User: An aspartate sits in a loop of the bacterial AtuA-like ferredoxin-fold domain-containing protein, and this nanobody is designed against the surface around it.

The target sequence is: MSDRVNVRLVDVAHARSGDKGDTANVGVIALRPEWYDLLARELTVERVAGHFRGMIDGPVERFELPNLNALNFLLHGALDGGGTLSLKTDAQGKVYSTALLRMVLHVPADEAERLGLPAAGAA

The starting nanobody is: QLQLVESGGGLVQAGGSLRLSCTASGSTDDMGWFRQGPGKEREFVAYINGRTGKTYYADSVKGRFTISRDNAKNTLYLQMNSLKSEDTAVYYCAAIIYPGDDATKVWGKGTRVTVSS

Co-folded model of the target and the binder:
């Protein structure tokens, strides 16, 4: 769509990650409360699964925490052998929060202007 | 267009068993079963990775349900044993495909499972 702009997730959200067995969990918190609904709309399980293609072997689950302006993702099959036993990946799953924040959202230009989103370029 | 057709749902007594089937009309990568109980959101039940064959289960069904796939028949199965009333739901087959950069999930129409006490 020619009337869309790119919005970098890192500019509109904070993310933290941890691990639980071979599952990484990534919490995503909107930097402003009015941006939460955008994140909930755009960060679907399908988009996150596509973003992590090749990095995880299992499903993606999402939990909404709207009273905290946050989403939590479980990335199954992300950590080979658990966090404390893996030397090839970040033991606490922090690579997954950094990787998630590299997502780019394609937002209607009028919505981006209305919300005051920091646009990164035309979509 | 990829189509998924579920079968095997029905009415069963608690403690009983059912086997669900899902036939895919074309190639898929990963496949899974999801369910939606009365007044609840659709939830993950079981998943099989198409490349590695690894399986994943929701905690509520571990040890009772088994996902398997017959690649020659393009058919996904869910063996459900020791059924509980809490397992009452519409069960959906899902396939994950990657026609481009993003994942696309294709859903079946669902098959109803009712577990009576």
């Amino acid at each position: 769509m020619s009337d869309r702009v790119n919005v970098r997730l890192v500019d509109v959200a904070h993310a933290r990650s941890g691990d639980k067995g071979d599952t990484a969990n990534v919490g995503v918190i909107a930097l402003r409360p009015e941006w939460y609904d955008l994140l909930a709309r755009e960060l679907t399980v399908e988009r996150v699964a596509g973003h992590f293609r090749g990095m995880i072997d299992g499903p993606v689950e999402r939990f909404e925490l709207p009273n905290l302006n946050a989403l939590n993702f479980l990335l199954h099959g992300a950590l080979d052998g658990g966090g404390t036993l893996s030397l090839k990946t970040d033991a606490q799953g922090k690579v997954y929060s950094t990787a998630l924040l590299r997502m780019v959202l394609h937002v209607p230009a009028d919505e981006a202007e209305r919300l005051g989103l920091p646009a990164a370029g035309a979509a | 267009q990829l189509q998924l057709v579920e079968s095997g749902g029905g009415l069963v007594q608690a403690g009983g068993s059912l086997r669900l089937s899902c036939t895919a009309s074309g190639s898929t990568d990963d496949m899974g079963w999801f369910r939606q109980g009365p007044g609840k959101e659709r939830e993950f039940v079981a998943y099989i990775n198409g490349r590695t064959g690894k399986t994943y289960y929701a905690d509520s069904v571990k040890g009772r349900f088994t996902i398997s796939r017959d690649n020659a028949k393009n058919t996904l199965y869910l063996q459900m044993n020791s059924l509980k009333s809490e397992d009452t739901a519409v069960y959906y087959c899902a396939a994950i495909i990657y026609p481009g950069d993003d994942a696309t999930k294709v859903w079946g129409k669902g098959t109803r499972v009712t577990v009576s006490s």

How do they meet?

Model: The structures and outcomes here are all computational estimates, with no measurement behind them. Numbering runs sequentially along each chain rather than by an antibody scheme. That aspartate is target Asp57: binder Asn49 hydrogen-bonds to its backbone, and binder Arg51 forms a salt bridge with it. Binder Phe44, Tyr47 and Tyr56 cover the adjoining strand around target Pro59. Binder Tyr98 rests on target Arg53 in a loop, while binder Ala103 and Lys105 meet a helix at target Glu46.

User: Binder Tyr47 lies against target Gly58 and Pro59. What happens with Tyr47 to Val?

Model: The modelled interface deteriorates, and the candidate has no reliable placement on the target. Valine is probably too short to replace a ring lying across glycine and proline.

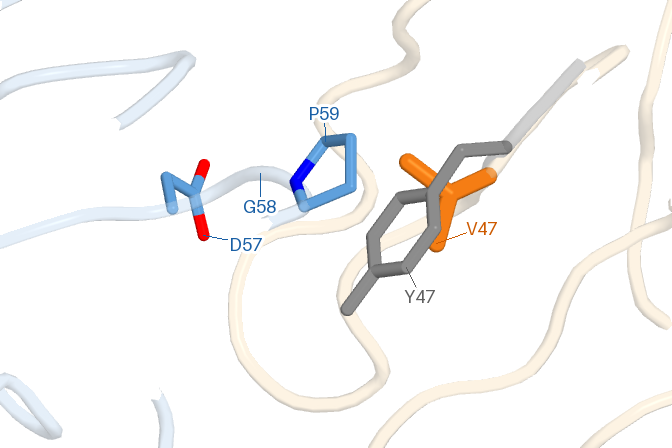
Tyr47 to Val, with the old side chain gray, the new one orange, and target Asp57, Gly58 and Pro59 blue. Throughout, dashed lines are the polar contacts of just the one model drawn; only those that persist from model to model count as bonds in the text.

User: What about Tyr47 to Gln, at that same strand contact?

Model: This mutation is predicted to be harmful too, and leaves the binding arrangement uncertain. Glutamine reaches farther than valine, so the missing feature may be the broad aromatic face.

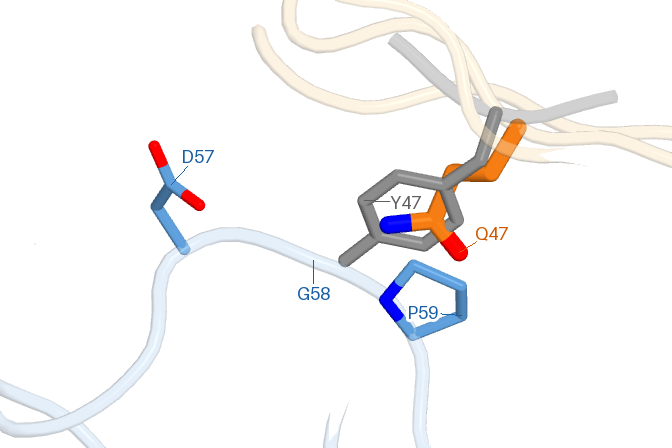
Tyr47 to Gln beside target Asp57, Gly58 and Pro59.

User: One candidate combines Tyr98 to Gln with Asp102 to His. The tyrosine leans on target Arg53, and the aspartate grazes target Gly50. How does it fare?

Model: The modelled interface deteriorates, with no dependable pose from which to read contacts. Losing a ring against arginine could matter, but either mutation may be responsible.

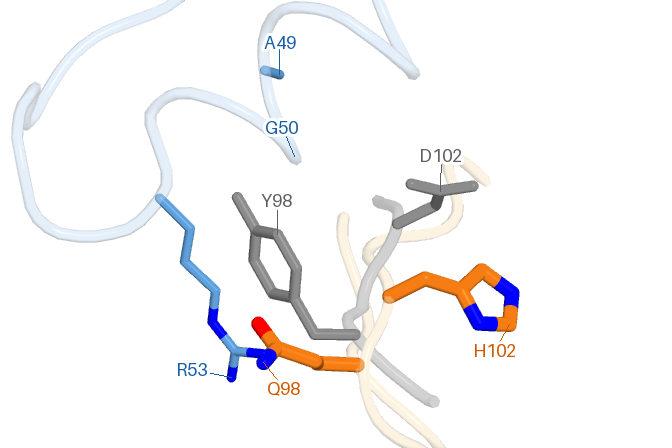
Tyr98 to Gln and Asp102 to His, overlaid on the earlier pose near target Ala49, Gly50 and Arg53.

User: Binder Lys54 only brushes target Asp57. What does Lys54 to His do?

Model: The modelled interface improves, making this candidate the running best. His54 lies against Asp57 and hydrogen-bonds to it, and binder Asn49, Thr52 and Tyr56 gain hydrogen bonds to the same aspartate. The compact ring seems to help arrange donors around the carboxylate in a way the flexible lysine does not.

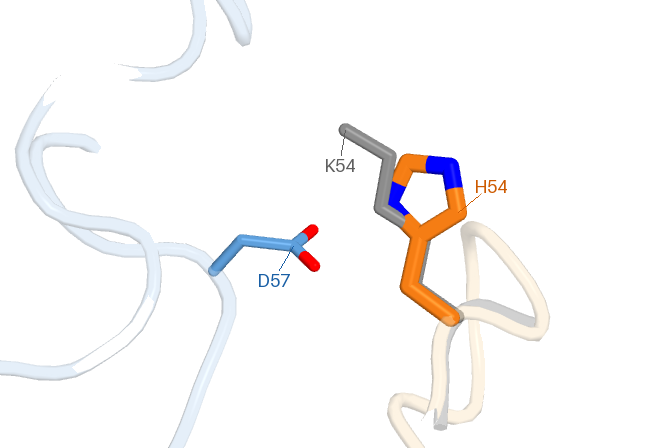
Lys54 to His next to target Asp57.

User: Binder Lys105 forms a salt bridge with target Glu46. How does Lys105 to Ser compare?

Model: It is predicted to be harmless but brings no gain, so lysine stays. Serine hydrogen-bonds to Glu46. Meanwhile, binder Asp102 loses the packing and salt bridge it has with target Arg47 in the running best, and binder Ala103 loses a backbone hydrogen bond to Glu46. The new bond may offset those losses, or they may matter little.

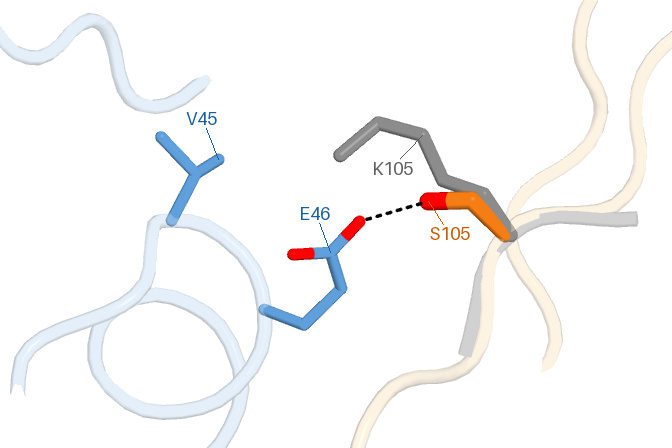
Lys105 to Ser beside target Val45 and Glu46.

User: Back where binder Tyr47 covers target Gly58 and Pro59, what comes of Tyr47 to Met?

Model: The modelled interface deteriorates sharply, and no trustworthy pose emerges. A flexible hydrophobic chain apparently cannot stand in for the flat ring.

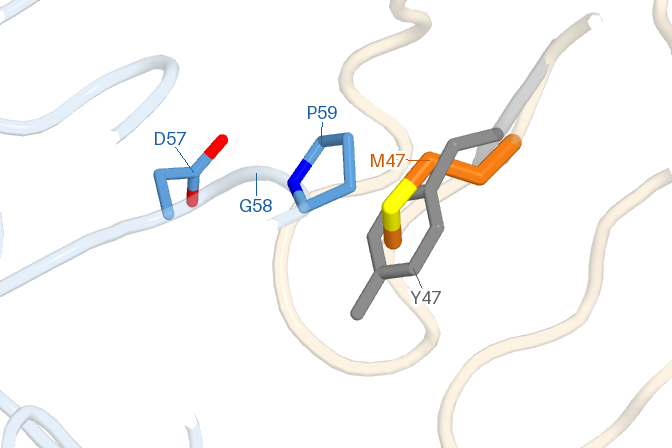
Tyr47 to Met, superimposed on the earlier pose by target Asp57, Gly58 and Pro59.

User: Suppose Tyr98 to His comes with Asp101 to Asn. The first position rests on target Arg53, and the second just reaches target Gly50.

Model: Together they are predicted to be harmful. Histidine still meets Arg53 and asparagine still skims Gly50, but binder Asp102 loses its hold on target Arg47. That loss also occurs in the harmless Lys105 to Ser candidate, so the contacts do not clearly explain this result.

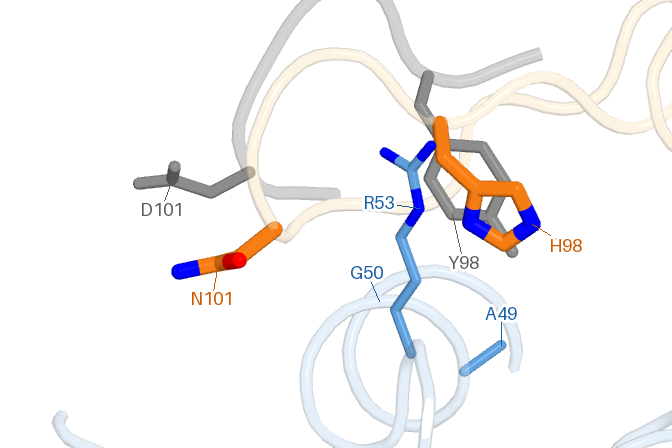
Tyr98 to His and Asp101 to Asn near target Ala49, Gly50 and Arg53.

User: Binder Asn49 hydrogen-bonds to the backbone and side chain of target Asp57, while binder Ala103 touches target Glu46 and shares a backbone hydrogen bond with it. What of Asn49 to Thr plus Ala103 to Gly?

Model: The pair is predicted to be very harmful, and the nanobody cannot be placed with confidence. Threonine may lack the amide's reach, and glycine may loosen its loop, but their effects cannot be separated.

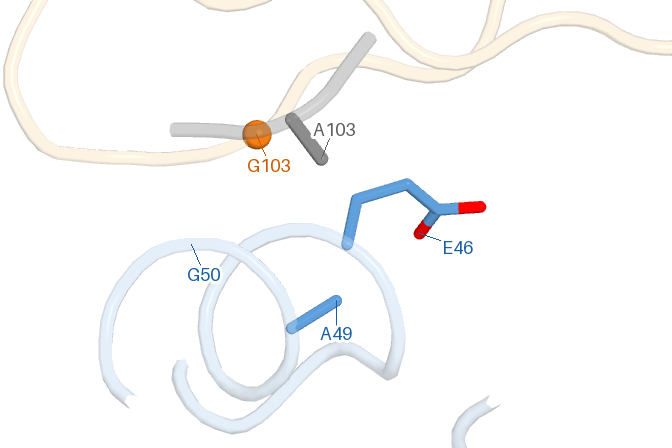
Ala103 to Gly with target Glu46, Ala49 and Gly50.

User: And Tyr98 to Ala alone, where the ring meets target Arg53?

Model: The modelled interface deteriorates greatly, leaving no credible pose. This isolates the position and suggests that the ring is an important support, plausibly because an aromatic face suits arginine's long chain and flat charged end.

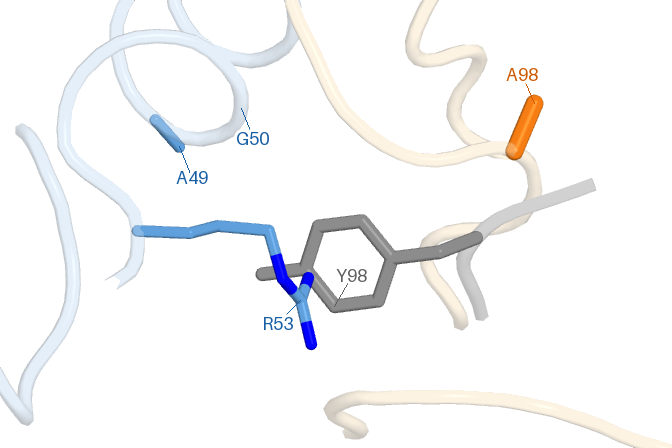
Tyr98 to Ala facing target Ala49, Gly50 and Arg53.

User: Binder Thr52 and His54 both hydrogen-bond to target Asp57. What follows from Thr52 to Tyr with His54 to Tyr?

Model: This candidate is predicted to be severely harmful, and its contacts are too uncertain to describe. The bulky rings probably cannot bring their hydroxyls into the close arrangement around the aspartate, though neither can be blamed individually.

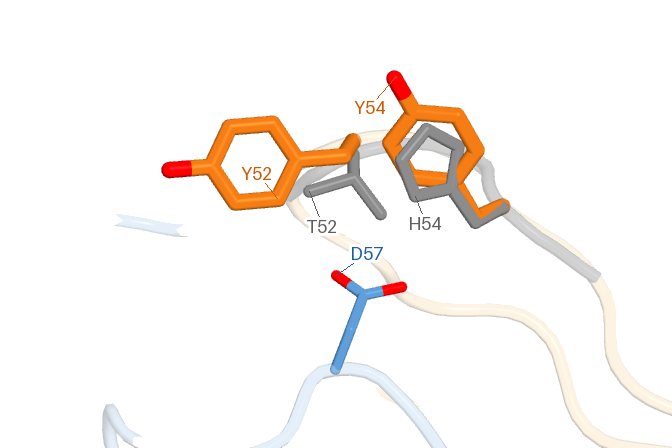
Thr52 to Tyr and His54 to Tyr, laid over the earlier pose at target Asp57.

User: How about Asn49 to Arg, replacing the amide that bonds to the backbone and side chain of target Asp57?

Model: There is a large deterioration in the modelled interface, with no settled binding position. Although arginine complements the aspartate's charge, it is likely too long for the space where asparagine fits.

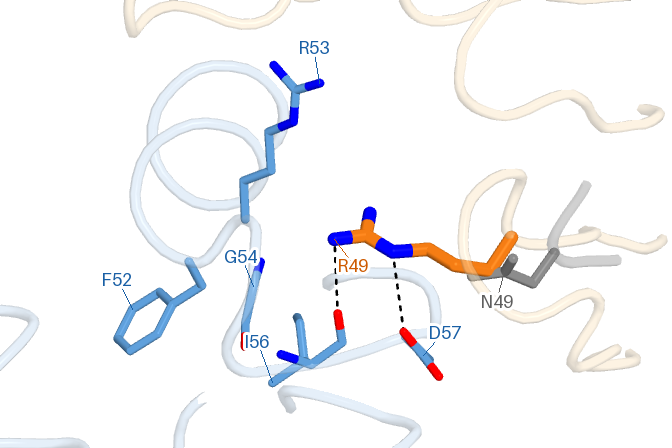
Asn49 to Arg among target residues including Arg53, Ile56 and Asp57.

User: Binder His54 sits against target Asp57 and hydrogen-bonds to it. What does His54 to Arg give?

Model: The modelled interface deteriorates. Arginine forms salt bridges with target Asp22 and Asp57, but binder Asn49 and Thr52 lose hydrogen bonds to Asp57, and binder Asp102 loses its salt bridge to target Arg47. The fitted network appears to be worth more than added charge pairing.

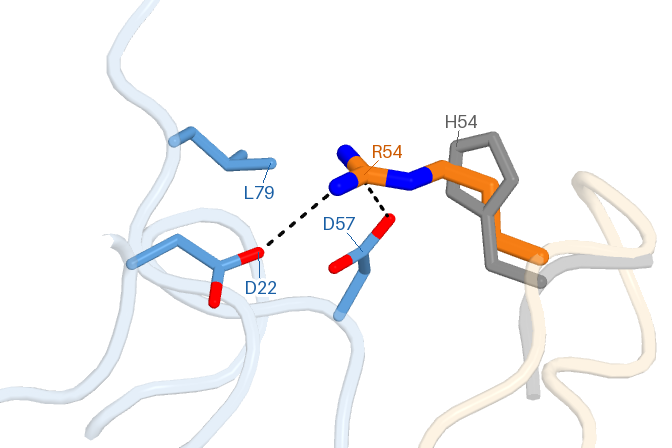
His54 to Arg with target Asp22, Asp57 and Leu79.

User: Does Thr52 to Ser matter, given the threonine's hydrogen bond to target Asp57?

Model: The modelled interface is essentially unchanged, and the running best keeps threonine. Serine makes the same bond, suggesting that the hydroxyl does the work and the methyl adds little.

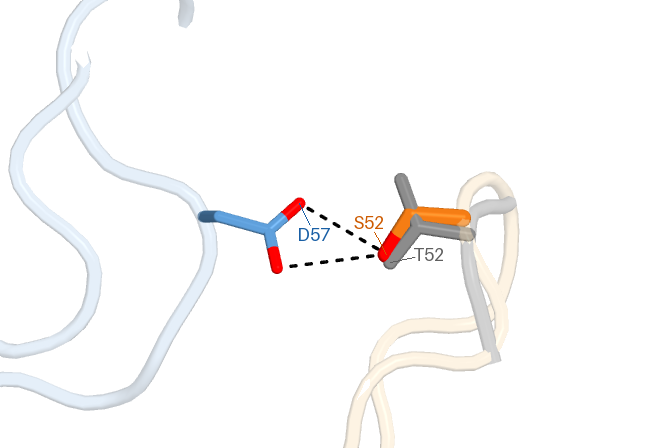
Thr52 to Ser beside target Asp57.

User: Binder Tyr56 hydrogen-bonds to target Asp57 and spreads over it and target Gly58, Pro59, His76 and Gly77. What about Tyr56 to His?

Model: That is predicted to be harmful. Histidine keeps the hydrogen bond and the packing from Asp57 through Pro59, but no longer contacts His76 or Gly77. The smaller ring seems unable to span both stretches of the target.

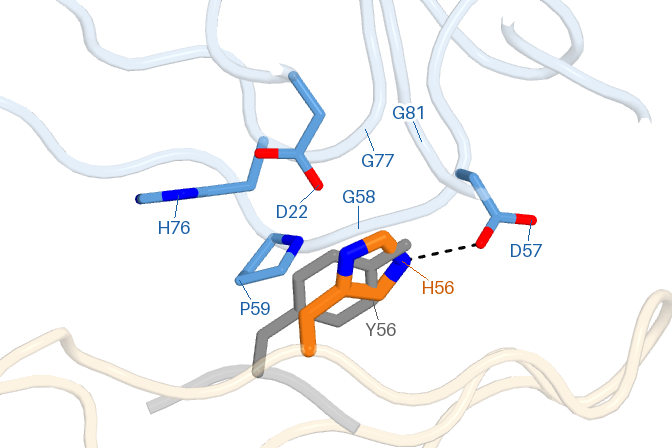
Tyr56 to His amid target residues including Asp57, Pro59, His76 and Gly77.

User: Binder Ala103 nestles against target Glu46, bonded backbone to backbone. How does Ala103 to His fare?

Model: The modelled interface deteriorates. Histidine touches target Glu46 and Ala49, and the backbone of binder Gly100 gains a hydrogen bond to target Arg53. However, the backbone bond to Glu46 disappears, as do binder Asp102's contacts with target Arg47. The larger side chain may shift the loop into a poorer fit along the helix.

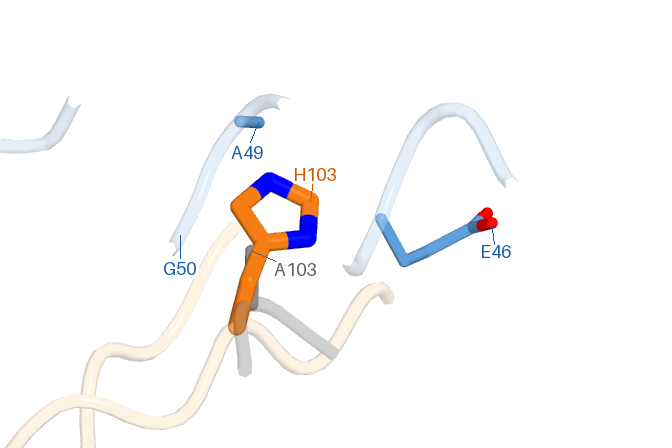
Ala103 to His against target Glu46, Ala49 and Gly50.

User: Binder Pro99 has no consistent target contact, and binder Lys105 pairs with target Glu46. What happens with Pro99 to Tyr and Lys105 to Ala?

Model: The combination is predicted to be helpful, and both mutations join the running best. Tyr99 makes no lasting contact either, while Ala105 rests against Glu46. Binder Tyr98 now reaches target Gly50, and binder Asp101 gains a backbone hydrogen bond with target His51. Binder Asp102 loses its packing on target Arg47, and binder Ala103 its contacts with Glu46. The loop seems to resettle on the helix, though neither mutation can take sole credit.

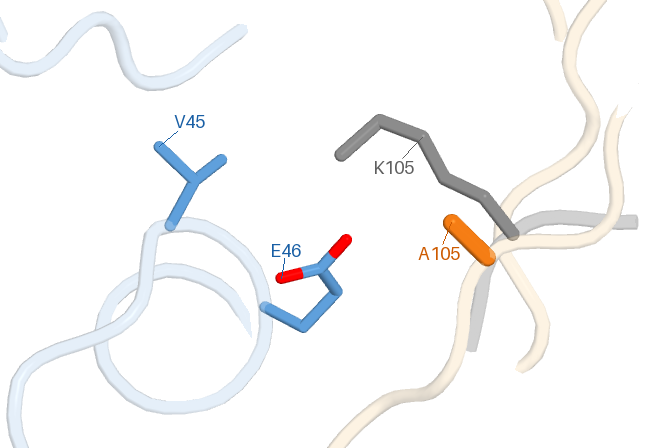
Lys105 to Ala near target Val45 and Glu46.

User: With binder Ala105 now resting on target Glu46, what does Ala105 to Ser do?

Model: The modelled interface improves, and serine is carried forward. It keeps the packing and adds a hydrogen bond to Glu46, which binder Ala103 also touches again. A small hydroxyl donor probably suits this carboxylate. The earlier neutral result compares serine with lysine, with Pro99 still present, so it answers a different question.

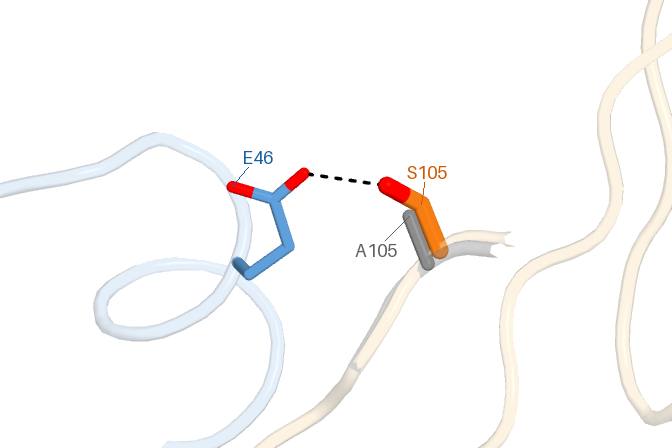
Ala105 to Ser at target Glu46.

User: What about Tyr56 to Ser, where the tyrosine bonds to target Asp57 and stretches across to target His76 and Gly77?

Model: It is predicted to be harmful. Serine only skims target Gly58 and Gly77, and binder Asn49, Thr52 and His54 all lose hydrogen bonds to Asp57. Binder Phe44 gains a backbone hydrogen bond to target Glu61 and contact with target His76, without making up the difference. The tyrosine may brace the aspartate network as well as covering surface.

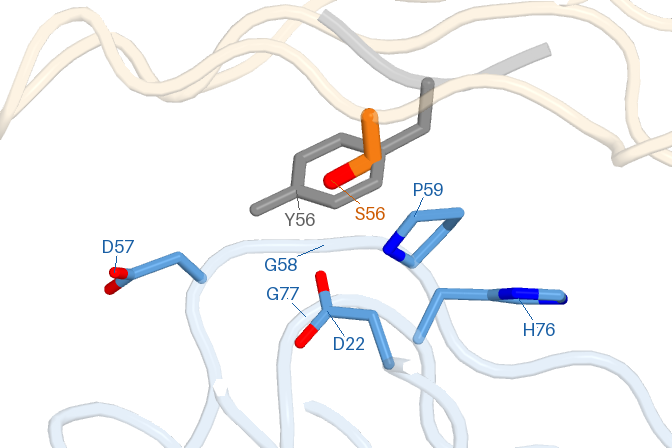
Tyr56 to Ser with target residues including Asp57, Gly58, His76 and Gly77.

User: Binder Tyr47 still lies over target Gly58 and Pro59. How does Tyr47 to Met fare in the present running best?

Model: Again the modelled interface deteriorates sharply. This time methionine is placed against both residues, so the contact partners alone do not explain the drop. Taken with the valine and glutamine candidates, it suggests that tyrosine's shape and rigidity matter.

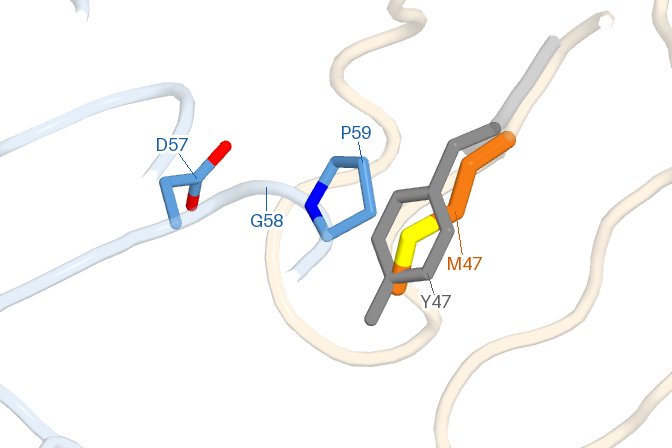
Tyr47 to Met alongside target Asp57, Gly58 and Pro59.

User: Which design comes out best overall?

Model: The one carrying Lys54 to His, Pro99 to Tyr and Lys105 to Ser. Its modelled interface improves greatly over the start, although confidence in that interface is only moderate.

Its sequence is: QLQLVESGGGLVQAGGSLRLSCTASGSTDDMGWFRQGPGKEREFVAYINGRTGHTYYADSVKGRFTISRDNAKNTLYLQMNSLKSEDTAVYYCAAIIYYGDDATSVWGKGTRVTVSS

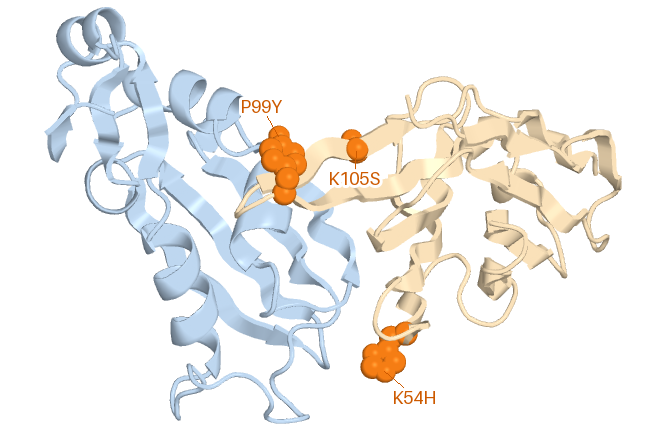
The whole final complex, with the target pale blue, the binder pale orange, and side chains that differ from the start as orange spheres.

User: What does this target want from a binder?

Model: The predictions favor a close-fitting set of hydrogen-bond donors around target Asp57: binder Asn49, a small hydroxyl at 52, His54 and Tyr56. They disfavor arginine at 49 or 54 despite its complementary charge, as well as paired tyrosines at 52 and 54.

They also favor broad aromatic surfaces, with binder Tyr47 over target Gly58 and Pro59, binder Tyr56 extending to target His76 and Gly77, and binder Tyr98 against target Ala49, Gly50 and Arg53. Smaller or more flexible replacements fare worse in the models, even when some contacts survive. Binder Phe44 adds packing on target Pro59 and Glu61, but no candidate varies it.

Along the target helix, the predictions favor small side chains facing Glu46: alanine over histidine at binder position 103 and, with Tyr99 present, serine over alanine at 105. Across the site, they favor keeping the tyrosine rings and fitting hydrogen bonds closely over simply adding bulk or opposite charge.